Designing a nanobody against the sporulation protein YabP

The target was YabP, a sporulation protein from bacteria of the family Oscillospiraceae. The binding site lay mostly along its beta strands, and the binder was a nanobody.

Target sequence, possibly one domain of the protein: MNENNIQTKPHNVIIDNRRKMELTGVRDVSGFDEQTVSLITEMGGLVIKGTGLHITRLSLDTGDVTVEGNVNAMQYTTAGTPSKGIVSKLFR

Starting nanobody: QVQLVESGGGSVQPGGSLRLSCVVSGYTDSVAKTGWFRQVPGKGLEWVSGIYRSSGSTYYADSVKGRFTISQDNAKNTVYLQMNSLKPEDTAMYYCAAIGRDIETRRFKEYWGKGTQVTVSS

Modelled complex:
């Protein structure tokens, strides 16, 4: 009898033409507005910067998030917890 | 915690107009964004439009830009989708959806209505 493999949720990011991002392995959304989407992923915190950003799909049961808008930057952060300075001021 | 009820669907001829309403009830202060999705039987769910509750910023899928207008009346906790210049390909079940924080867990969650049918034919 084969033992079941222990599966971790893979974290993938697909960026289509800088207008649509499809993300997997997302554990939580810590905040979002039109310029910033802040996520907690299996591979750490992730801050997405842009203009006109909006979430068009949010399924935390499956760990899937879709973000649309103009994507300018994405940055992984240490330990998945934004510092109180920059990011927490944006998502109070 | 949050409930969504759509209305305003129906049958129209091509070129016609309909206005959909989505009444949001329950703990409405937790809602960050409300929007519309549609589904043709046998096909996937397609995002149509969204509006941020606080800022009022609006967003549209390319397929509906210039024809559909999303708006909100937060005093009535209602989001509207004005659909003009309707085409047969707009025929679908239209769902209202919201993203907001669950009161108990404080995590973001999606909330969905039951849908309202829009049919464009003849």
């Amino acid at each position: 009898m084969n033992e079941n493999n222990i599966q971790t949720k893979p974290h993938n990011v697909i960026i289509d033409n800088r207008r649509k991002m499809e993300l997997t392995g997302v554990r939580d959304v810590s905040g979002f507005d039109e310029q910033t989407v802040s996520l907690i992923t299996e591979m750490g915190g992730l801050v997405i910067k842009g203009t006109g950003l909006h979430i068009t799909r949010l399924s935390l049961d499956t760990g899937d998030v879709t973000v649309e808008g103009n994507v300018n930057a994405m940055q992984y952060t240490t330990a998945g917890t934004p510092s109180k300075g920059i990011v927490s001021k944006l998502f109070r | 915690q949050v409930q969504l009820v759509e209305s305003g669907g129906g049958s129209v001829q091509p070129g016609g107009s309909l206005r959909l309403s989505c009444v949001v009830s329950g703990y409405t202060d937790s809602v960050a964004k409300t929007g519309w999705f549609r589904q043709v039987p046998g096909k996937g769910l397609e995002w149509v439009s969204g509006i941020y509750r606080s800022s009022g910023s609006t967003y549209y899928a390319d397929s509906v830009k210039g024809r559909f207008t999303i708006s909100q009346d937060n005093a009535k906790n209602t989001v509207y989708l004005q659909m003009n210049s309707l085409k047969p390909e707009d025929t679908a079940m239209y769902y209202c959806a919201a993203i907001g924080r669950d009161i108990e867990t404080r995590r973001f969650k999606e909330y969905w209505g039951k849908g309202t049918q829009v049919t464009v034919s003849s």

Residues are numbered sequentially along each chain, without an antibody numbering scheme. The site centered on two stretches of the target, Asp28 to Glu34 and Gly52 to Leu58, which met all three of the nanobody's binding loops (CDR1, CDR2 and CDR3) and part of its framework. All structures and effects on binding were computed, and none was measured. Each round altered the best design so far, called the incumbent.

Round 1. Adding p.Ala32Tyr to the binder was predicted to weaken binding. Ala32 in CDR1 had rested against target Phe32, and the tyrosine variant could not be placed on the target with confidence. The large ring may have lacked room.

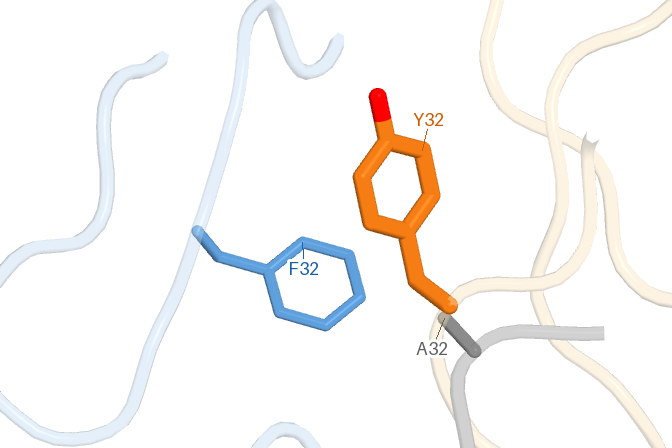
Binder p.Ala32Tyr beside target Phe32, with the old side chain in gray, the new one in orange and the target in blue. Dashes in these pictures mark polar contacts in a single prediction; the discussion ignores those that don't recur across predictions.

Round 2. For predicted binding, p.Lys33Glu was highly beneficial, and it entered the incumbent. Both residues at this CDR1 position touched target Phe32 and hydrogen bonded to the backbone of target Ile55. Binder Tyr52 gained a contact with target Leu53, but so small a change did not explain why reversing the charge helped so much.

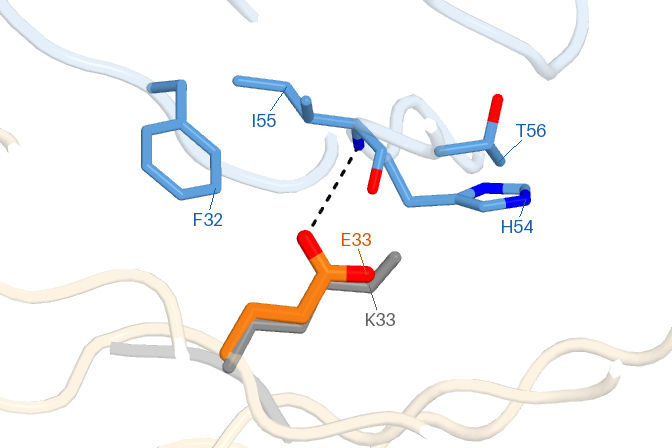
Binder p.Lys33Glu with target Phe32, His54, Ile55 and Thr56.

Round 3. The substitution p.Arg107Gly was computed to be unfavorable. Arg107 in CDR3 had formed a salt bridge with target Asp28 and a hydrogen bond to the backbone of target Arg27. Glycine, with no side chain, only grazed the surface, and binder Glu110 lost its bond to target Leu58. Extra packing by binder Phe108 apparently could not compensate.

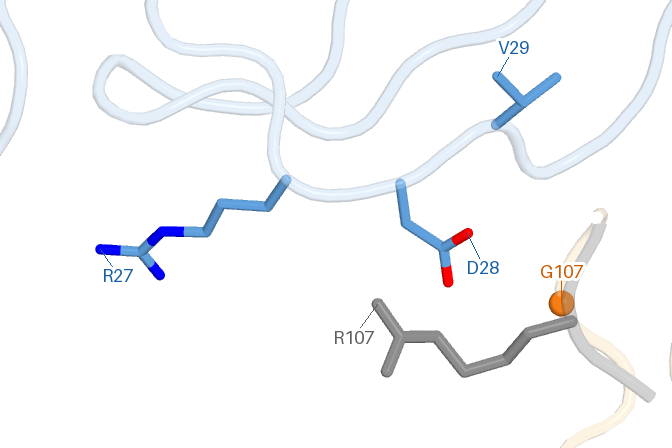
Binder p.Arg107Gly near target Arg27, Asp28 and Val29.

Round 4. After p.Phe108His, the predicted affinity was lower. Histidine kept this CDR3 position against target Val29 and Phe32 and added a hydrogen bond to the Val29 backbone. However, binder Arg101 and Glu110 lost their bonds to the backbone of target Ser30 and Leu58, respectively. A more polar ring probably suited this hydrophobic patch less well.

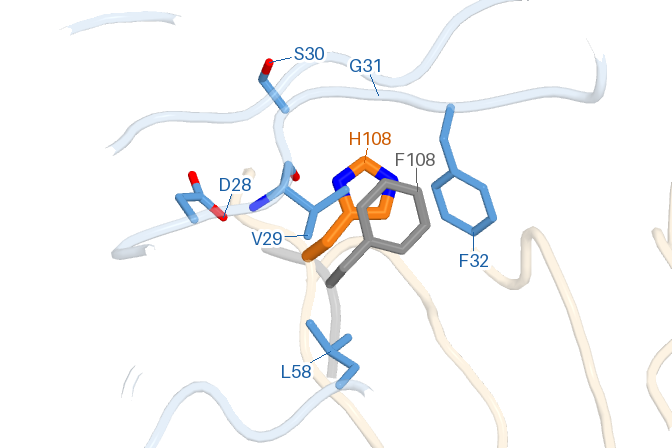
Binder p.Phe108His with target Asp28 through Phe32 and Leu58.

Round 5. The modelled outcome of p.Phe108Trp was a large loss. Tryptophan still lay against target Val29 and Phe32, but binder Arg101 lost its bond to target Ser30, and binder Arg107 no longer packed against target Asp28. The larger ring may have disturbed its CDR3 neighbors.

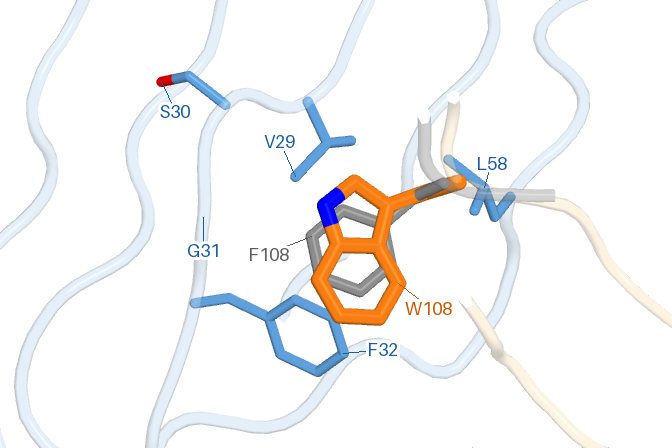
Binder p.Phe108Trp with target Val29 through Phe32 and Leu58.

Round 6. Against the incumbent, p.Glu110Met gave stronger predicted binding and was carried forward alongside Glu33. Glu110 in CDR3 had both touched target Leu58 and hydrogen bonded to its backbone. Methionine kept only the packing, which suggested that a nonpolar neighbor for this leucine was worth more than the bond.

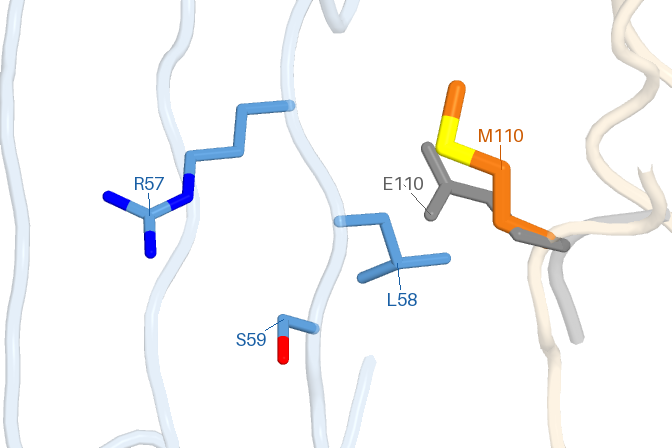
Binder p.Glu110Met beside target Arg57, Leu58 and Ser59.

Round 7. Introducing p.Tyr52Leu made computed binding weaker. Tyr52 in CDR2 had spanned both stretches of the site, touching target Phe32, Asp33, Glu34, Leu53 and His54 and hydrogen bonding to the backbone of Asp33 and Leu53. Leucine reached only Glu34, so hydrophobicity alone seemed a poor replacement for a broad, flat ring.

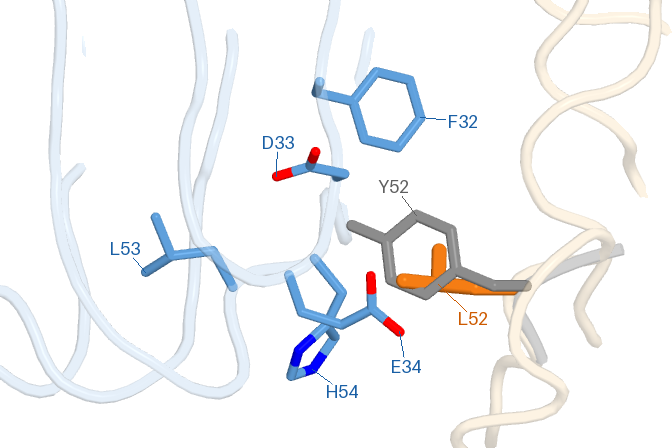
Binder p.Tyr52Leu among target Phe32, Asp33, Glu34, Leu53 and His54.

Round 8. For predicted binding, p.Tyr52Thr was severely detrimental. Threonine exchanged the ring's wide contacts for a hydrogen bond to target Glu34. Binder Tyr59 also gained a bond to that glutamate, while binder Ser57 stopped packing against it. The new polar contacts apparently fell well short of replacing the ring.

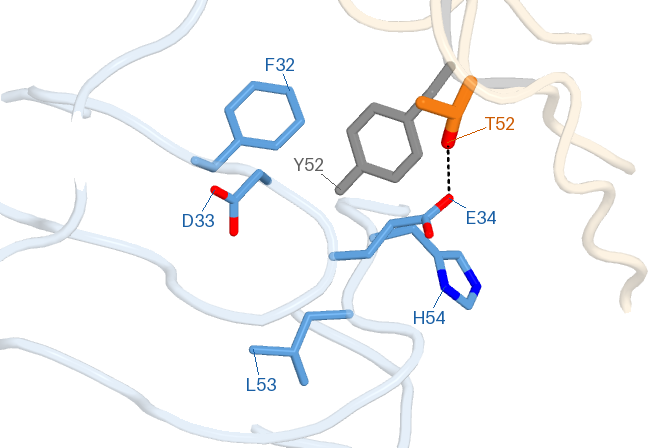
Binder p.Tyr52Thr with target Phe32 through Glu34, Leu53 and His54.

Round 9. The substitution p.Ala32Val had essentially no predicted effect, and alanine stayed. Valine leaned on target Phe32 just as alanine had. Taken with the tyrosine result, this suggested room for a slightly larger side chain, with no reward for filling it.

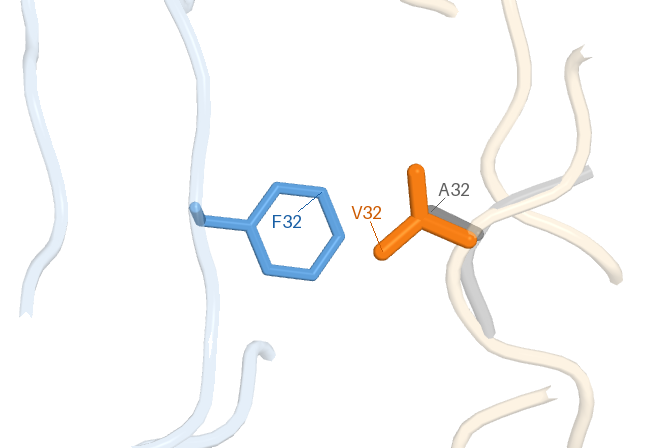
Binder p.Ala32Val next to target Phe32.

Round 10. After p.Ser55Lys, the predicted affinity was about the same, and the incumbent stood. Ser55 in CDR2 had hydrogen bonded to target Glu34, whereas lysine hardly reached it despite the complementary charge. Binder Met110 also lost contact with target Leu58. The serine's bond appeared dispensable.

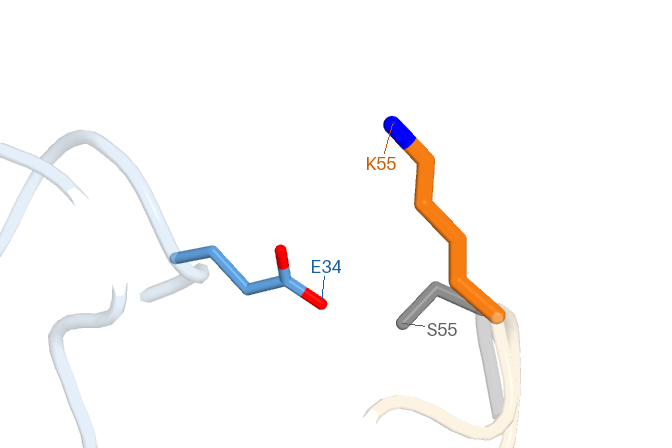
Binder p.Ser55Lys near target Glu34.

Round 11. The computed outcome of p.Tyr59Arg + p.Arg101Pro was a large loss. Arg59 preserved the tyrosine's packing against target Gly52 and His54, but Pro101 gave up the bond to target Ser30 and found no lasting contact. Binder Ser57 lost its bond to target Glu34, and binder Ile99 its contact with target Leu58. Proline may have reshaped CDR3, although neither substitution was tested alone.

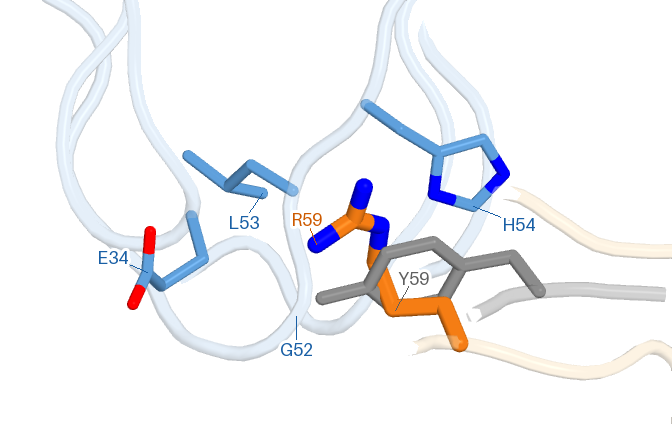
Binder p.Tyr59Arg with target Glu34, Gly52, Leu53 and His54.

Round 12. Compared with the incumbent, p.Tyr52Lys was predicted to bind far more weakly. Of the tyrosine's partners, lysine retained only target Glu34. The effect spread to CDR1, where binder Glu33 lost its hold on target Phe32 and Ile55. A positive charge near acidic residues seemed no substitute for aromatic packing.

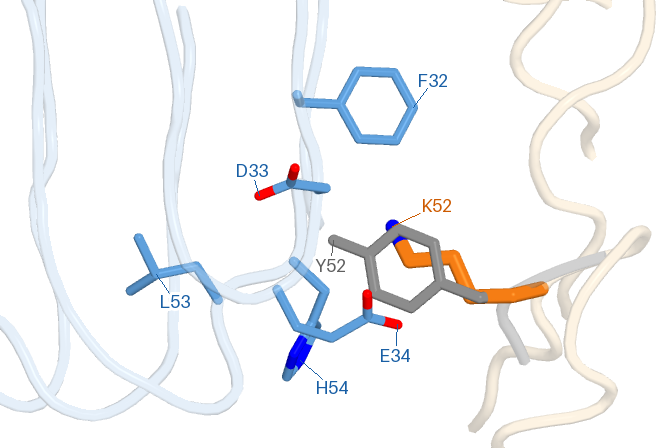
Binder p.Tyr52Lys among target Phe32 through Glu34, Leu53 and His54.

Round 13. Adding p.Tyr52Ser was predicted to make binding much weaker. Serine merely brushed target Glu34, and binder Ser57 again lost its packing there. It offered a hydroxyl, as tyrosine had, but was presumably too short to bridge the two stretches of the site.

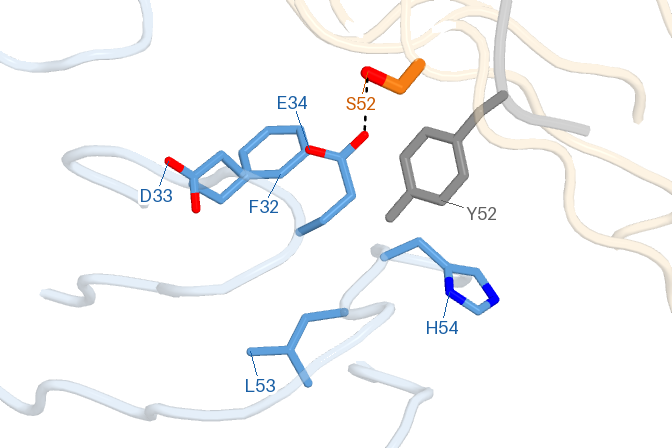
Binder p.Tyr52Ser with target Phe32 through Glu34, Leu53 and His54.

Round 14. For modelled binding, p.Ser55Val + p.Lys109Leu was detrimental. Valine lost the serine's hydrogen bond to target Glu34, while binder Tyr59 gained one. At CDR3 position 109, lysine and leucine alike only skimmed target Leu58. Since Lys55 had lost the same bond without penalty, the contacts left the cause unclear, and neither substitution could be singled out.

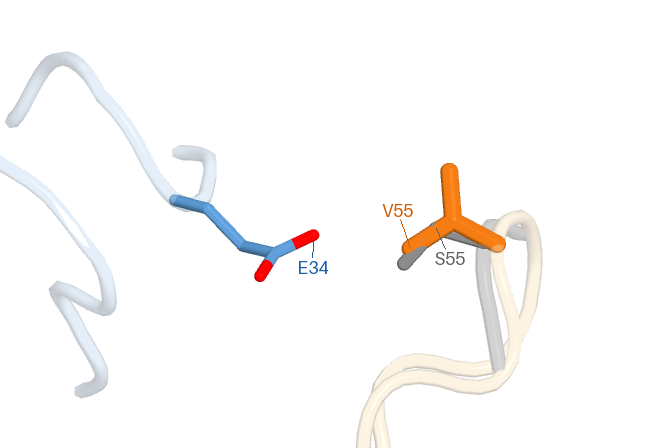
Binder p.Ser55Val beside target Glu34.

Round 15. The substitution p.Phe108Trp, now on the incumbent carrying Met110, was computed to be strongly unfavorable. Tryptophan kept the packing against target Val29 and Phe32, adding a contact with Ser30 and a bond to the Val29 backbone. Yet binder Arg101 again lost its bond to target Ser30. The added contacts may have come at the expense of the loop's fit.

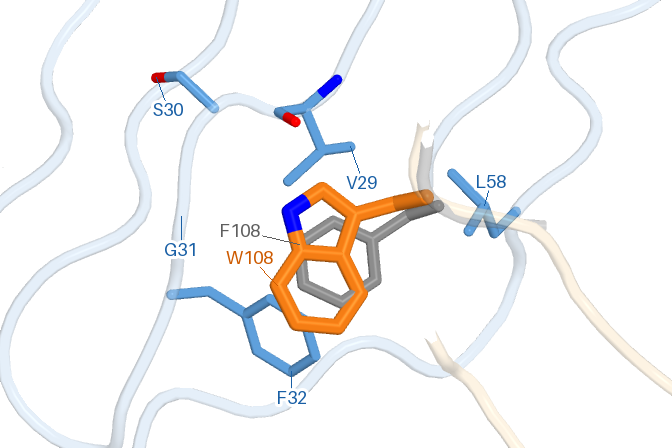
Binder p.Phe108Trp among target Val29, Ser30, Gly31, Phe32 and Leu58.

Round 16. After p.Glu33Lys + p.Tyr52Met, the predicted affinity was far lower. Binder Glu33 and Tyr52 had each touched both stretches of the site, and the variant had no reliable placement from which to read new contacts. Undoing an earlier gain and removing the ring could both have contributed.

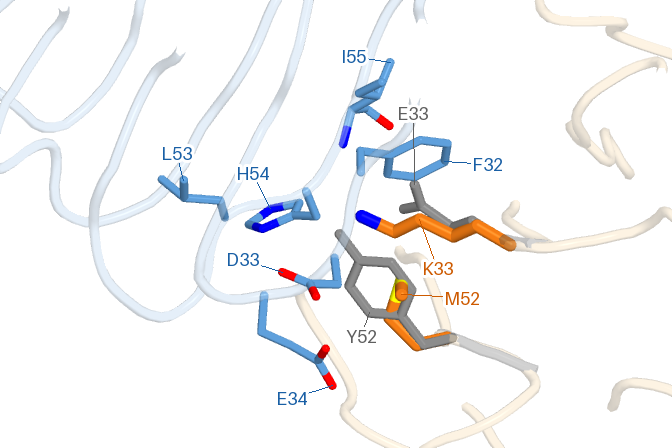
Binder p.Glu33Lys + p.Tyr52Met, laid onto the incumbent's pose, with target Phe32 through Glu34 and Leu53 through Ile55.

Round 17. The predicted outcome of p.Phe108Gly for target engagement was a large loss. The ring's packing against target Val29 and Phe32 disappeared. Glycine's backbone bonded to target Asp28 and binder Ala32 touched target Phe91, but these probably did little to offset an uncovered hydrophobic patch.

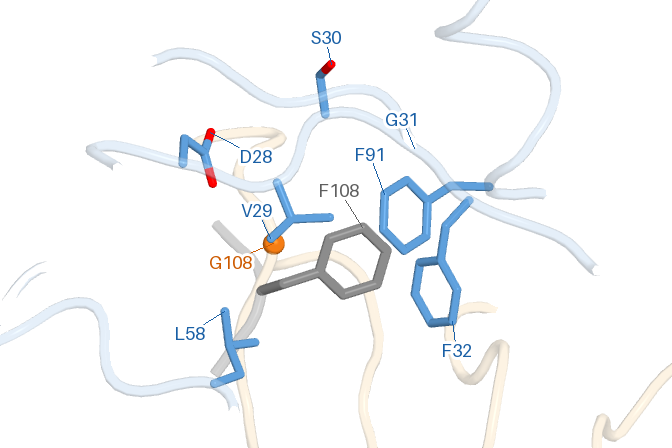
Binder p.Phe108Gly with target Asp28 through Phe32, Leu58 and Phe91.

Round 18. Against the incumbent, p.Ile99Asp gave far weaker computed binding. Ile99 in CDR3 had nestled among target Phe32, Ile55 and Leu58, and the aspartate variant yielded no trustworthy arrangement of the complex. Burying a charge among those nonpolar side chains was likely costly.

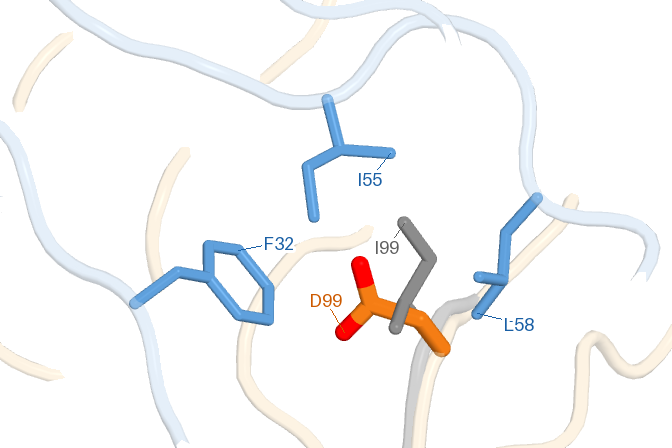
Binder p.Ile99Asp, laid onto the incumbent's pose, with target Phe32, Ile55 and Leu58.

Round 19. Adding p.Tyr52Phe + p.Arg107Tyr was predicted to tighten binding, and both were kept. Phe52 lost the tyrosine's hydrogen bonds and its contact with target Leu53, but still covered target Phe32, Asp33, Glu34 and His54. Tyr107 traded the arginine's salt bridge and hydrogen bond for packing across target Asp28, Val29, Ser30 and Ile40. Binder Tyr59 gained packing and a bond at target Glu34, where binder Ser57 lost packing, and binder Phe108 bonded backbone to backbone with target Val29. Broader packing may have outweighed the lost polar contacts, but neither substitution could be credited alone.

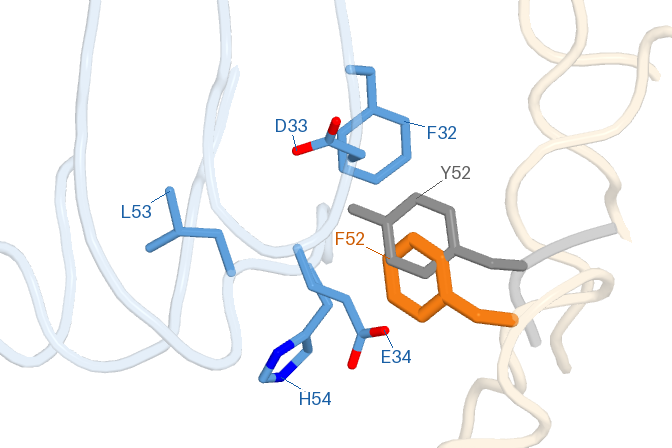
Binder p.Tyr52Phe with target Phe32 through Glu34, Leu53 and His54.

The best design carried p.Lys33Glu + p.Tyr52Phe + p.Arg107Tyr + p.Glu110Met. Its interface was modelled with confidence, and it was predicted to bind far better than the starting nanobody.

Final sequence: QVQLVESGGGSVQPGGSLRLSCVVSGYTDSVAETGWFRQVPGKGLEWVSGIFRSSGSTYYADSVKGRFTISQDNAKNTVYLQMNSLKPEDTAMYYCAAIGRDIETRYFKMYWGKGTQVTVSS

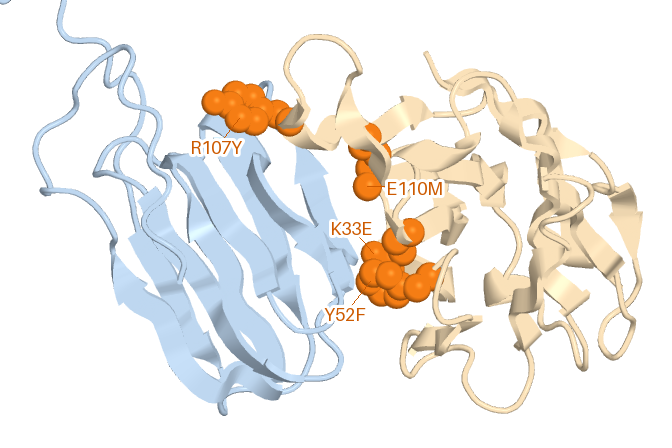
The final complex, with the target in pale blue, the binder in pale orange and the side chains changed from the start as orange spheres.

Overall, the predictions favored a binder that surrounded target Phe32 with well-fitted nonpolar side chains: an aromatic ring at binder position 52, isoleucine at 99 and phenylalanine at 108. They preferred glutamate to lysine at 33, methionine to glutamate at 110, and tyrosine at 107 when paired with Phe52. Binder Phe37 and Trp47, never varied, lay against target Thr56, while binder Ser55, Ser57 and Tyr59 supplied hydrogen bonds to target Glu34.

The predictions argued against the nonaromatic replacements tried at binder position 52, a negative charge at 99, a bulky ring at 32, glycine at 107, and larger, smaller or more polar residues at 108. At this site, they generally rewarded preserving the packing more than adding a hydrogen bond.